Student: One tyrosine stands out on this target: it ends a helix, and several binder side chains gather around it. The target is the AfsA-related hotdog domain-containing protein from Streptomyces buecherae, and the binder is a nanobody.
Target sequence: MVVSEPAEAAPYGRFVTQLLASTYHRVFAAEGGDHLSGMLLLEAMRQTALLAAGRTYGLTPSRATMATSRVLFRARAEPGLPLTCTAVPGPLGRDAPQRPSVPVTVTLTQYGRRVAEATSTVLQDF
Starting nanobody: DVQLQASGGGSVQAGGSLRLSCVASQNISGILSVGWYRQVPGSQRERVALIIQKSTFYAGSVEGRFTISRDNAKNSIYLQMNNLKPEDSAVYYCRAVRYNDYWGQGTQVTVSS

In silico complex, binder last:
Amino acid sequence: MVVSEPAEAAPYGRFVTQLLASTYHRVFAAEGGDHLSGMLLLEAMRQTALLAAGRTYGLTPSRATMATSRVLFRARAEPGLPLTCTAVPGPLGRDAPQRPSVPVTVTLTQYGRRVAEATSTVLQDF
Amino acid sequence: DVQLQASGGGSVQAGGSLRLSCVASQNISGILSVGWYRQVPGSQRERVALIIQKSTFYAGSVEGRFTISRDNAKNSIYLQMNNLKPEDSAVYYCRAVRYNDYWGQGTQVTVSS
């Protein structure tokens, strides 16, 4: 797990996590120290989206699938600065008649600067 | 900590009906989803039916035959099983979810030809 447990979200279903310092340190050292990899940022967004859908609707994260993602990287994430991941789950829907789905919008920021954003769908595994 | 007590299993001839019940040990206000799962020895536990908010979701193999319901006043979750088939034989587990999973102990359903 590369993100913190979410802070208590407002009633509007917004979920906020932080990139964990221990994970940050390991990845920073392994990658030569000049920026965070896109893979780490994608994983942080993935974990935050799964937490948001799970905590909003009671989905089973170990059995949930991230389907269909649109991801945009806007800036390089700076090592050593706080990195915040925000996920907003949308309405519960259906991918198929008997398969729950939840759209989730995710944003990564550092000091208010948007680093990355994604739109994805969390599907409940059968 | 919530404990779930499942009951209502038993033996029945094919084509018969059973009603499973699951009673929570305490108030389950704020439960996000409830469901029934089943397992045969040597297999993974599979989803049978879910209620998430006001929406219901069924496994294809039971759609039209099984009905999940919830009675919040009784802290209870039910599974009405009609037109039972031998392949429905399994241990049935109830589940309730907030942040943690809470599972019942299981109740055996055996359907004979």
How do the two meet?

Tutor: The tyrosine is target Tyr57. In the starting model, binder Leu32 (CDR1) and Ile52 and Gln53 (CDR2) pack against it. Phe57 (CDR2) covers a second patch, from Leu92 to Pro100, while CDR3 reaches Arg55, Gly58 and Thr60. Structures and binding outcomes here are all computed, none measured. Numbers simply count along each chain, not by an antibody scheme.

Student: Start with S33M/V97G. Ser33 in CDR1 hydrogen-bonds to the backbone of target Gly58, and Val97 in CDR3 packs on the same glycine. If this variant were made, would it lose grip on the target?

Tutor: Yes, its grip is predicted to loosen greatly, so the parent sequence stays. The model finds no dependable placement, leaving no new contacts to read. Met33 is long and nonpolar where a small polar residue sat, and Gly97 has no side chain to pack; either could be responsible.

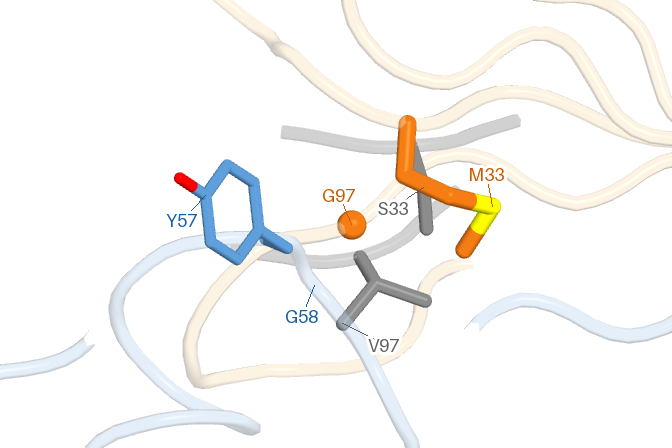
S33M/V97G beside target Tyr57 and Gly58, with the old side chains in gray, the new ones in orange and the target's residues in blue. Each close-up shows one of several predicted models, with close polar atoms joined by dashes; the description keeps to bonds found in a majority of the models.

Student: Next, L32F alone. Leu32 packs on target Thr56, Tyr57 and Gly58. How would a ring there change the binder's engagement?

Tutor: It weakens engagement severely, by prediction, and the parent sequence is kept. The mutant has no trustworthy modelled pose. Phenylalanine is also nonpolar, so its greater size is the likelier problem.

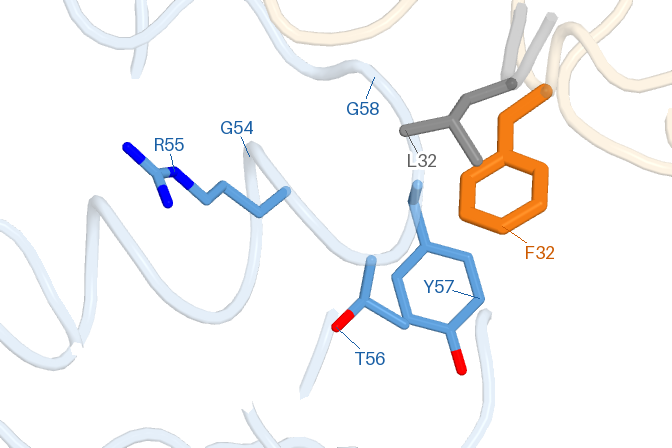
L32F laid onto the earlier pose, near target Arg55, Thr56, Tyr57 and Gly58.

Student: Now two CDR2 substitutions, L50Y/I52F. Leu50 only grazes target Gln124, while Ile52 packs on Tyr57, Leu92 and Pro100. Is this a gain-of-affinity mutant?

Tutor: No, it sharply reduces predicted affinity, and the parent sequence is unchanged. The interface can't be modelled with confidence. Both new side chains are bulky rings, so crowding is a reasonable suspicion, though the pair doesn't show which one matters.

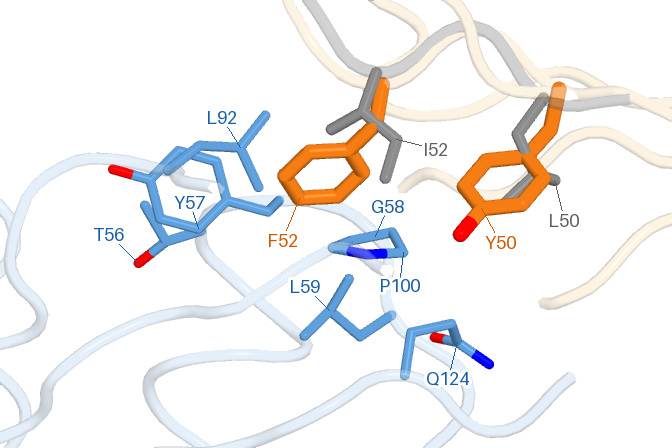
L50Y/I52F laid onto the earlier pose, with target Tyr57, Leu92, Pro100 and Gln124 among the residues drawn.

Student: Say we engineered Y58V/Y99L into the binder. Tyr58 in CDR2 hydrogen-bonds through its backbone to target Gln98, and Tyr99 in CDR3 packs on Arg55. Gain, loss, or no real change in binding?

Tutor: A large predicted loss; the parent sequence stands. No reliable contacts emerge for either new residue. Both substitutions swap an aromatic ring for a smaller aliphatic chain, but the result can't say whether one or both do the harm.

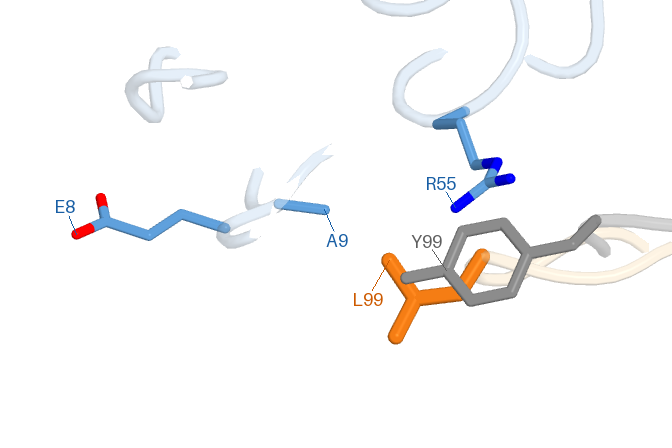
Y99L, from the Y58V/Y99L mutant, beside target Glu8, Ala9 and Arg55.

Student: S33A/I52L looks gentler. Ser33 has that hydrogen bond to the Gly58 backbone, and Ile52 has its packing on Tyr57, Leu92 and Pro100. Would this variant lose grip?

Tutor: Yes, its grip is expected to loosen greatly, and the parent sequence carries on. Again the model settles on no clear interface. Alanine can't make the serine's side-chain hydrogen bond, which may contribute; leucine's altered shape may too.

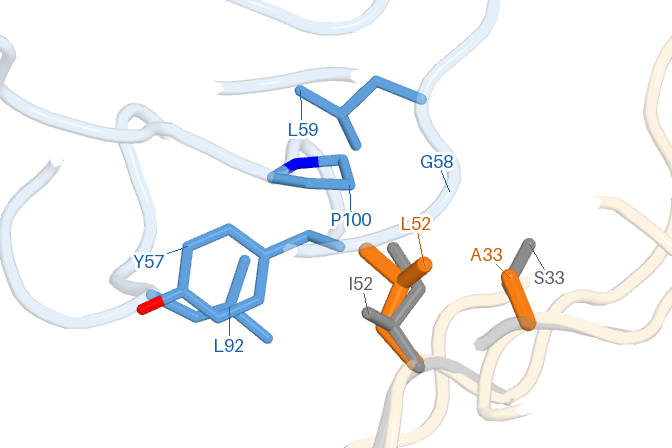
S33A/I52L laid onto the earlier pose, near target Tyr57, Gly58, Leu92 and Pro100.

Student: How would L50Y/Y99F change engagement? Leu50 still merely brushes Gln124, and Tyr99 lies against Arg55.

Tutor: It weakens engagement severely in the predictions, so the parent sequence remains. The modelled pose is too uncertain to interpret. Tyr50 brings size and polarity to a nonpolar position, while Phe99 loses only a hydroxyl; the larger change is the stronger suspect, but that isn't proven.

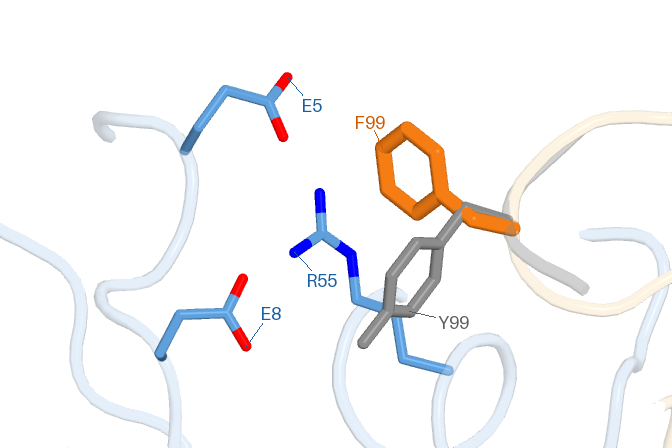
Y99F, from the L50Y/Y99F mutant, laid onto the earlier pose near target Glu5, Glu8 and Arg55.

Student: Is F57Y/Y58R a gain-of-affinity mutant? Phe57 packs on target Leu92, Arg94, Gln98, Arg99 and Pro100, and Tyr58 contributes its backbone hydrogen bond to Gln98.

Tutor: No, predicted affinity falls a long way, and the parent sequence holds. No firm set of contacts survives. Arg58 adds positive charge near a patch already containing Arg94 and Arg99, so repulsion is plausible. The added hydroxyl on residue 57 can't be ruled out.

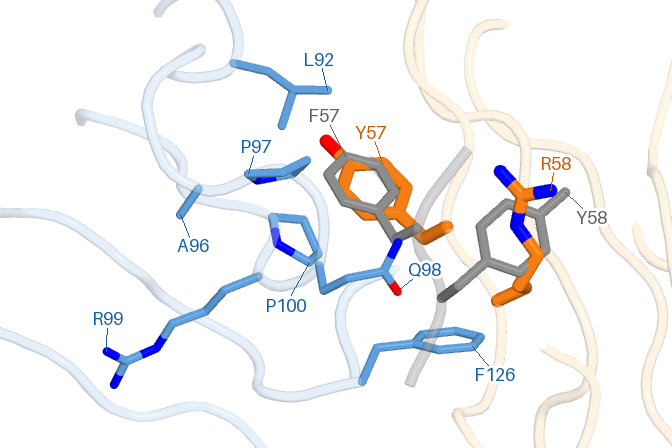
F57Y/Y58R near target Leu92, Gln98, Arg99 and Pro100.

Student: Say we engineered S55R/F57L. Ser55 in CDR2 just touches Leu92 and Arg94, and Phe57 covers the broad patch you described. Gain, loss, or no real change?

Tutor: A large loss, as modelled, with the parent sequence retained. The mutant's placement is unresolved. Arg55 in the binder would put like charge near target Arg94, and Leu57 gives up an aromatic ring. Either may hurt.

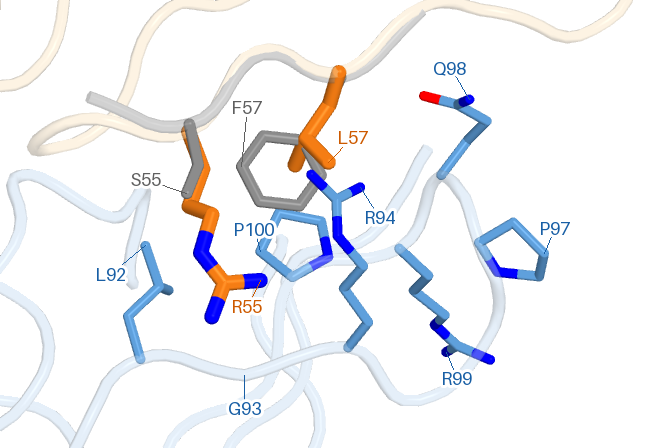
S55R/F57L laid onto the earlier pose, near target Leu92, Arg94, Gln98, Arg99 and Pro100.

Student: Take Q53R/Y58F. Gln53 packs on Tyr57, and Tyr58 bonds to Gln98 through its backbone. Would this variant lose grip?

Tutor: No, its grip is predicted to tighten, and it becomes the new parent sequence. Arg53 still packs on Tyr57 and adds a side-chain hydrogen bond to the backbone of Thr56. Phe58 keeps the backbone bond to Gln98. Arginine's long, polar reach probably helps, but the two substitutions came together, so neither earns sole credit.

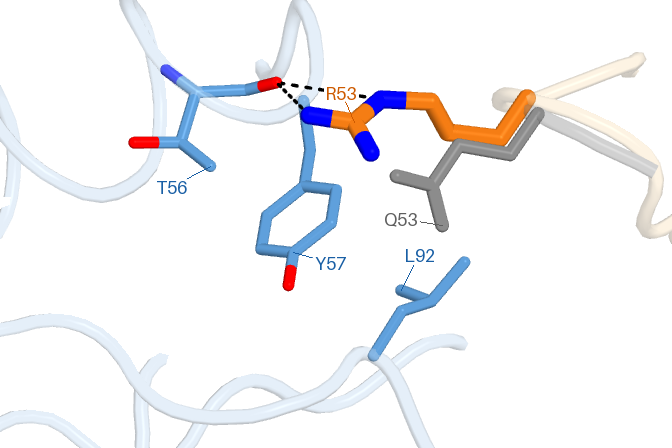
Q53R, from the Q53R/Y58F mutant, beside target Thr56, Tyr57 and Leu92.

Student: On that new parent, how would Y99W change engagement? Tyr99 packs on target Arg55.

Tutor: It weakens predicted engagement, though less drastically than the earlier losses, and the parent sequence stays. Trp99 still packs on Arg55, but Leu32 no longer packs on Gly58. The larger ring may disturb the neighbouring fit.

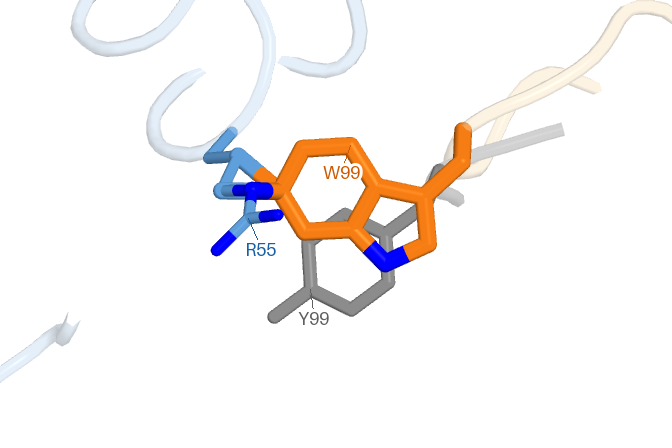
Y99W beside target Arg55.

Student: Is L32P/V97S a gain-of-affinity mutant? Leu32 now packs on Arg55, Tyr57 and Gly58, and Val97 on Gly58.

Tutor: Yes, predicted affinity improves, and this mutant becomes the parent sequence. Pro32 packs on Thr56 and Tyr57. Ser97 keeps touching Gly58 while hydrogen-bonding to its backbone and to Thr60. Binder Arg95 also gains a bond to the Gly58 backbone, though Glu63 stops packing on Gln98. Serine's small polar side chain suits those new bonds, but the proline's share is not isolated.

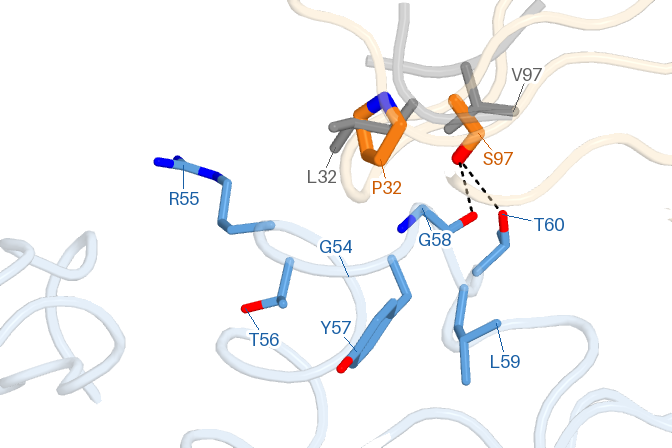
L32P/V97S near target Arg55, Thr56, Tyr57, Gly58 and Thr60.

Student: Say we engineered L50D/I52M into this parent. Leu50 now skims Pro100, and Ile52 packs on Tyr57, Leu92 and Pro100. Gain, loss, or no real change?

Tutor: A large predicted loss, so the parent sequence is unaltered. No credible modelled interface remains. Asp50 places a charge in largely nonpolar surroundings, a likely cost, but Met52 changes the packing too.

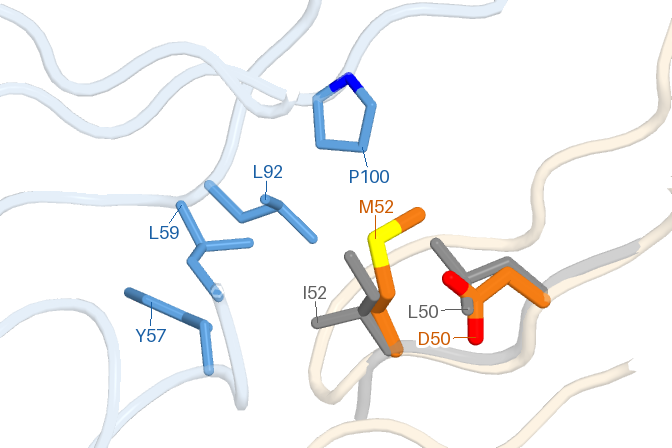
L50D/I52M laid onto the earlier pose, near target Tyr57, Leu59, Leu92 and Pro100.

Student: Would Y99I lose grip? In this parent, Tyr99 packs on target Leu51 and Pro61 instead of Arg55.

Tutor: No, its predicted grip stays about the same, and the parent sequence is kept. Ile99 packs on Leu51, Gly54 and Arg55, and binder Arg98 gains a hydrogen bond to the Arg55 backbone. The new contacts may simply offset the lost ones, so an aromatic ring seems unnecessary here.

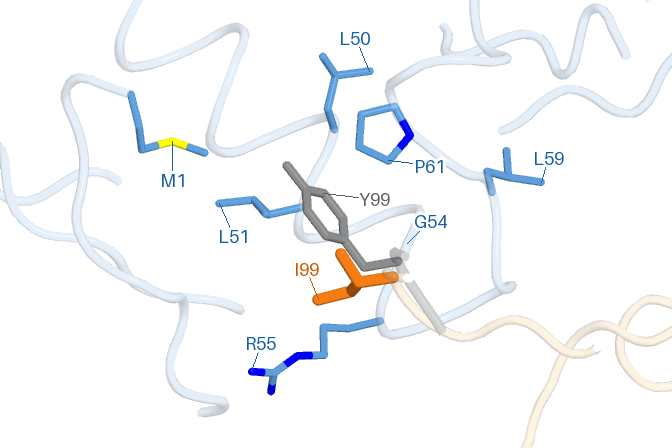
Y99I near target Leu51, Gly54, Arg55 and Pro61.

Student: How would P32N change engagement? Pro32 packs on Thr56 and Tyr57.

Tutor: It weakens predicted engagement, and the parent sequence keeps its proline. Asn32 packs on Tyr57 and hydrogen-bonds to the Thr56 backbone; Ser33 also bonds to the Gly58 backbone. Those additions would suggest a gain, so the contacts don't explain the loss.

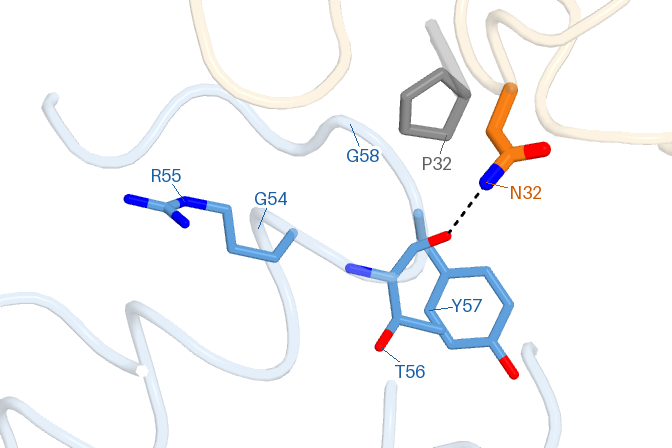
P32N near target Arg55, Thr56, Tyr57 and Gly58.

Student: Is F57A/R98E a gain-of-affinity mutant? Phe57 packs on Leu92, Arg94, Arg99 and Pro100, while Arg98 in CDR3 shares a backbone-to-backbone hydrogen bond with target Arg55.

Tutor: No, predicted affinity drops heavily, and the parent sequence stays. The model offers no convincing pose. Alanine removes most of the nonpolar surface at position 57, a probable cost, but the charge reversal at 98 is not separated from it.

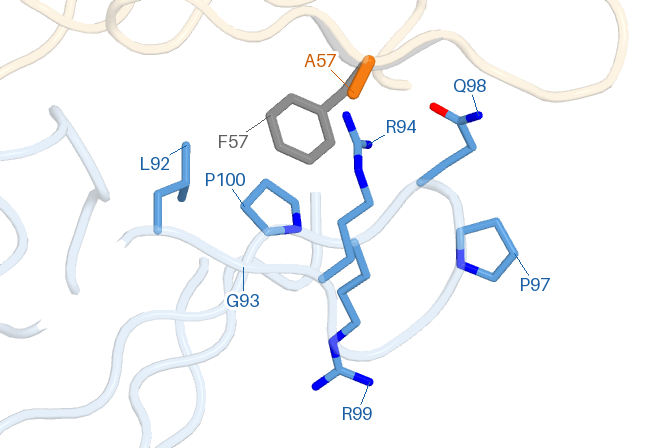
F57A, from the F57A/R98E mutant, laid onto the earlier pose near target Leu92, Arg94, Arg99 and Pro100.

Student: Say we engineered Y99G. Tyr99 packs on Leu51 and Pro61. Gain, loss, or no real change?

Tutor: A predicted gain, and the mutant replaces the parent sequence. Gly99 gives up that side-chain packing but forms a backbone-to-backbone hydrogen bond with target Gly54. Having no side chain may allow the closer backbone contact.

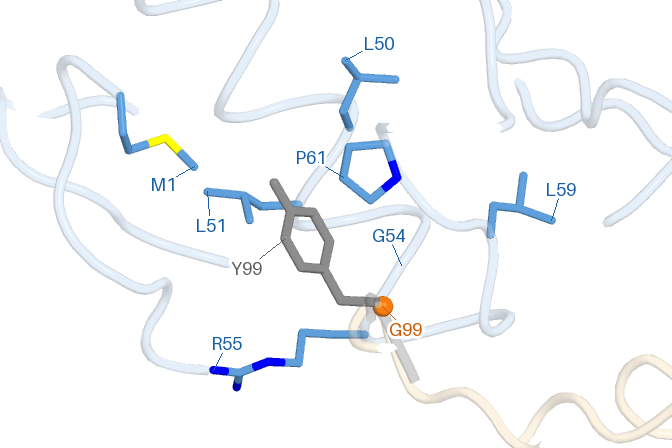
Y99G near target Leu51, Gly54, Arg55 and Pro61.

Student: Where does that leave the binder?

Tutor: That mutant is the overall best, with predicted binding far better than the start's and a confident modelled interface. It carries Q53R, Y58F, L32P, V97S and Y99G.
Final nanobody: DVQLQASGGGSVQAGGSLRLSCVASQNISGIPSVGWYRQVPGSQRERVALIIRKSTFFAGSVEGRFTISRDNAKNSIYLQMNNLKPEDSAVYYCRASRGNDYWGQGTQVTVSS

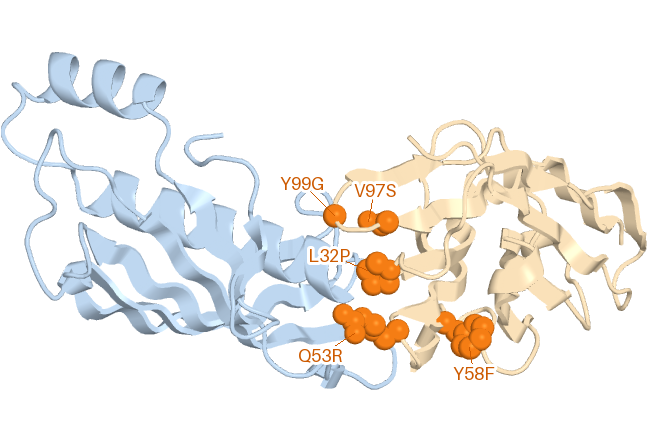
The whole final complex, with the target pale blue, the binder pale orange and the side chains that differ from the start shown as orange spheres.

Student: So what does this target want from a binder?

Tutor: Around target Tyr57, the predictions favor nonpolar Ile52, compact Pro32 and long, polar Arg53. At 32, phenylalanine and asparagine each do worse alone. Across Leu92 to Pro100, they favor keeping Phe57's broad nonpolar ring, with Thr56 and Phe58 adding backbone bonds to Arg94 and Gln98.

Near Gly58 and Thr60, small polar Ser97 and hydrogen-bonding Arg95 suit the site. At 99, glycine does best beside Gly54; isoleucine is neutral and tryptophan costs binding.

Be wary of bulk or charge at 50, added positive charge at 55 or 58, and any change at 33, 52 or 57. Those warnings keep some doubt, because every such substitution was tried with a partner. The same holds for the gains at 53 and 58, and at 32 and 97: the predictions support the pairs, not each member alone.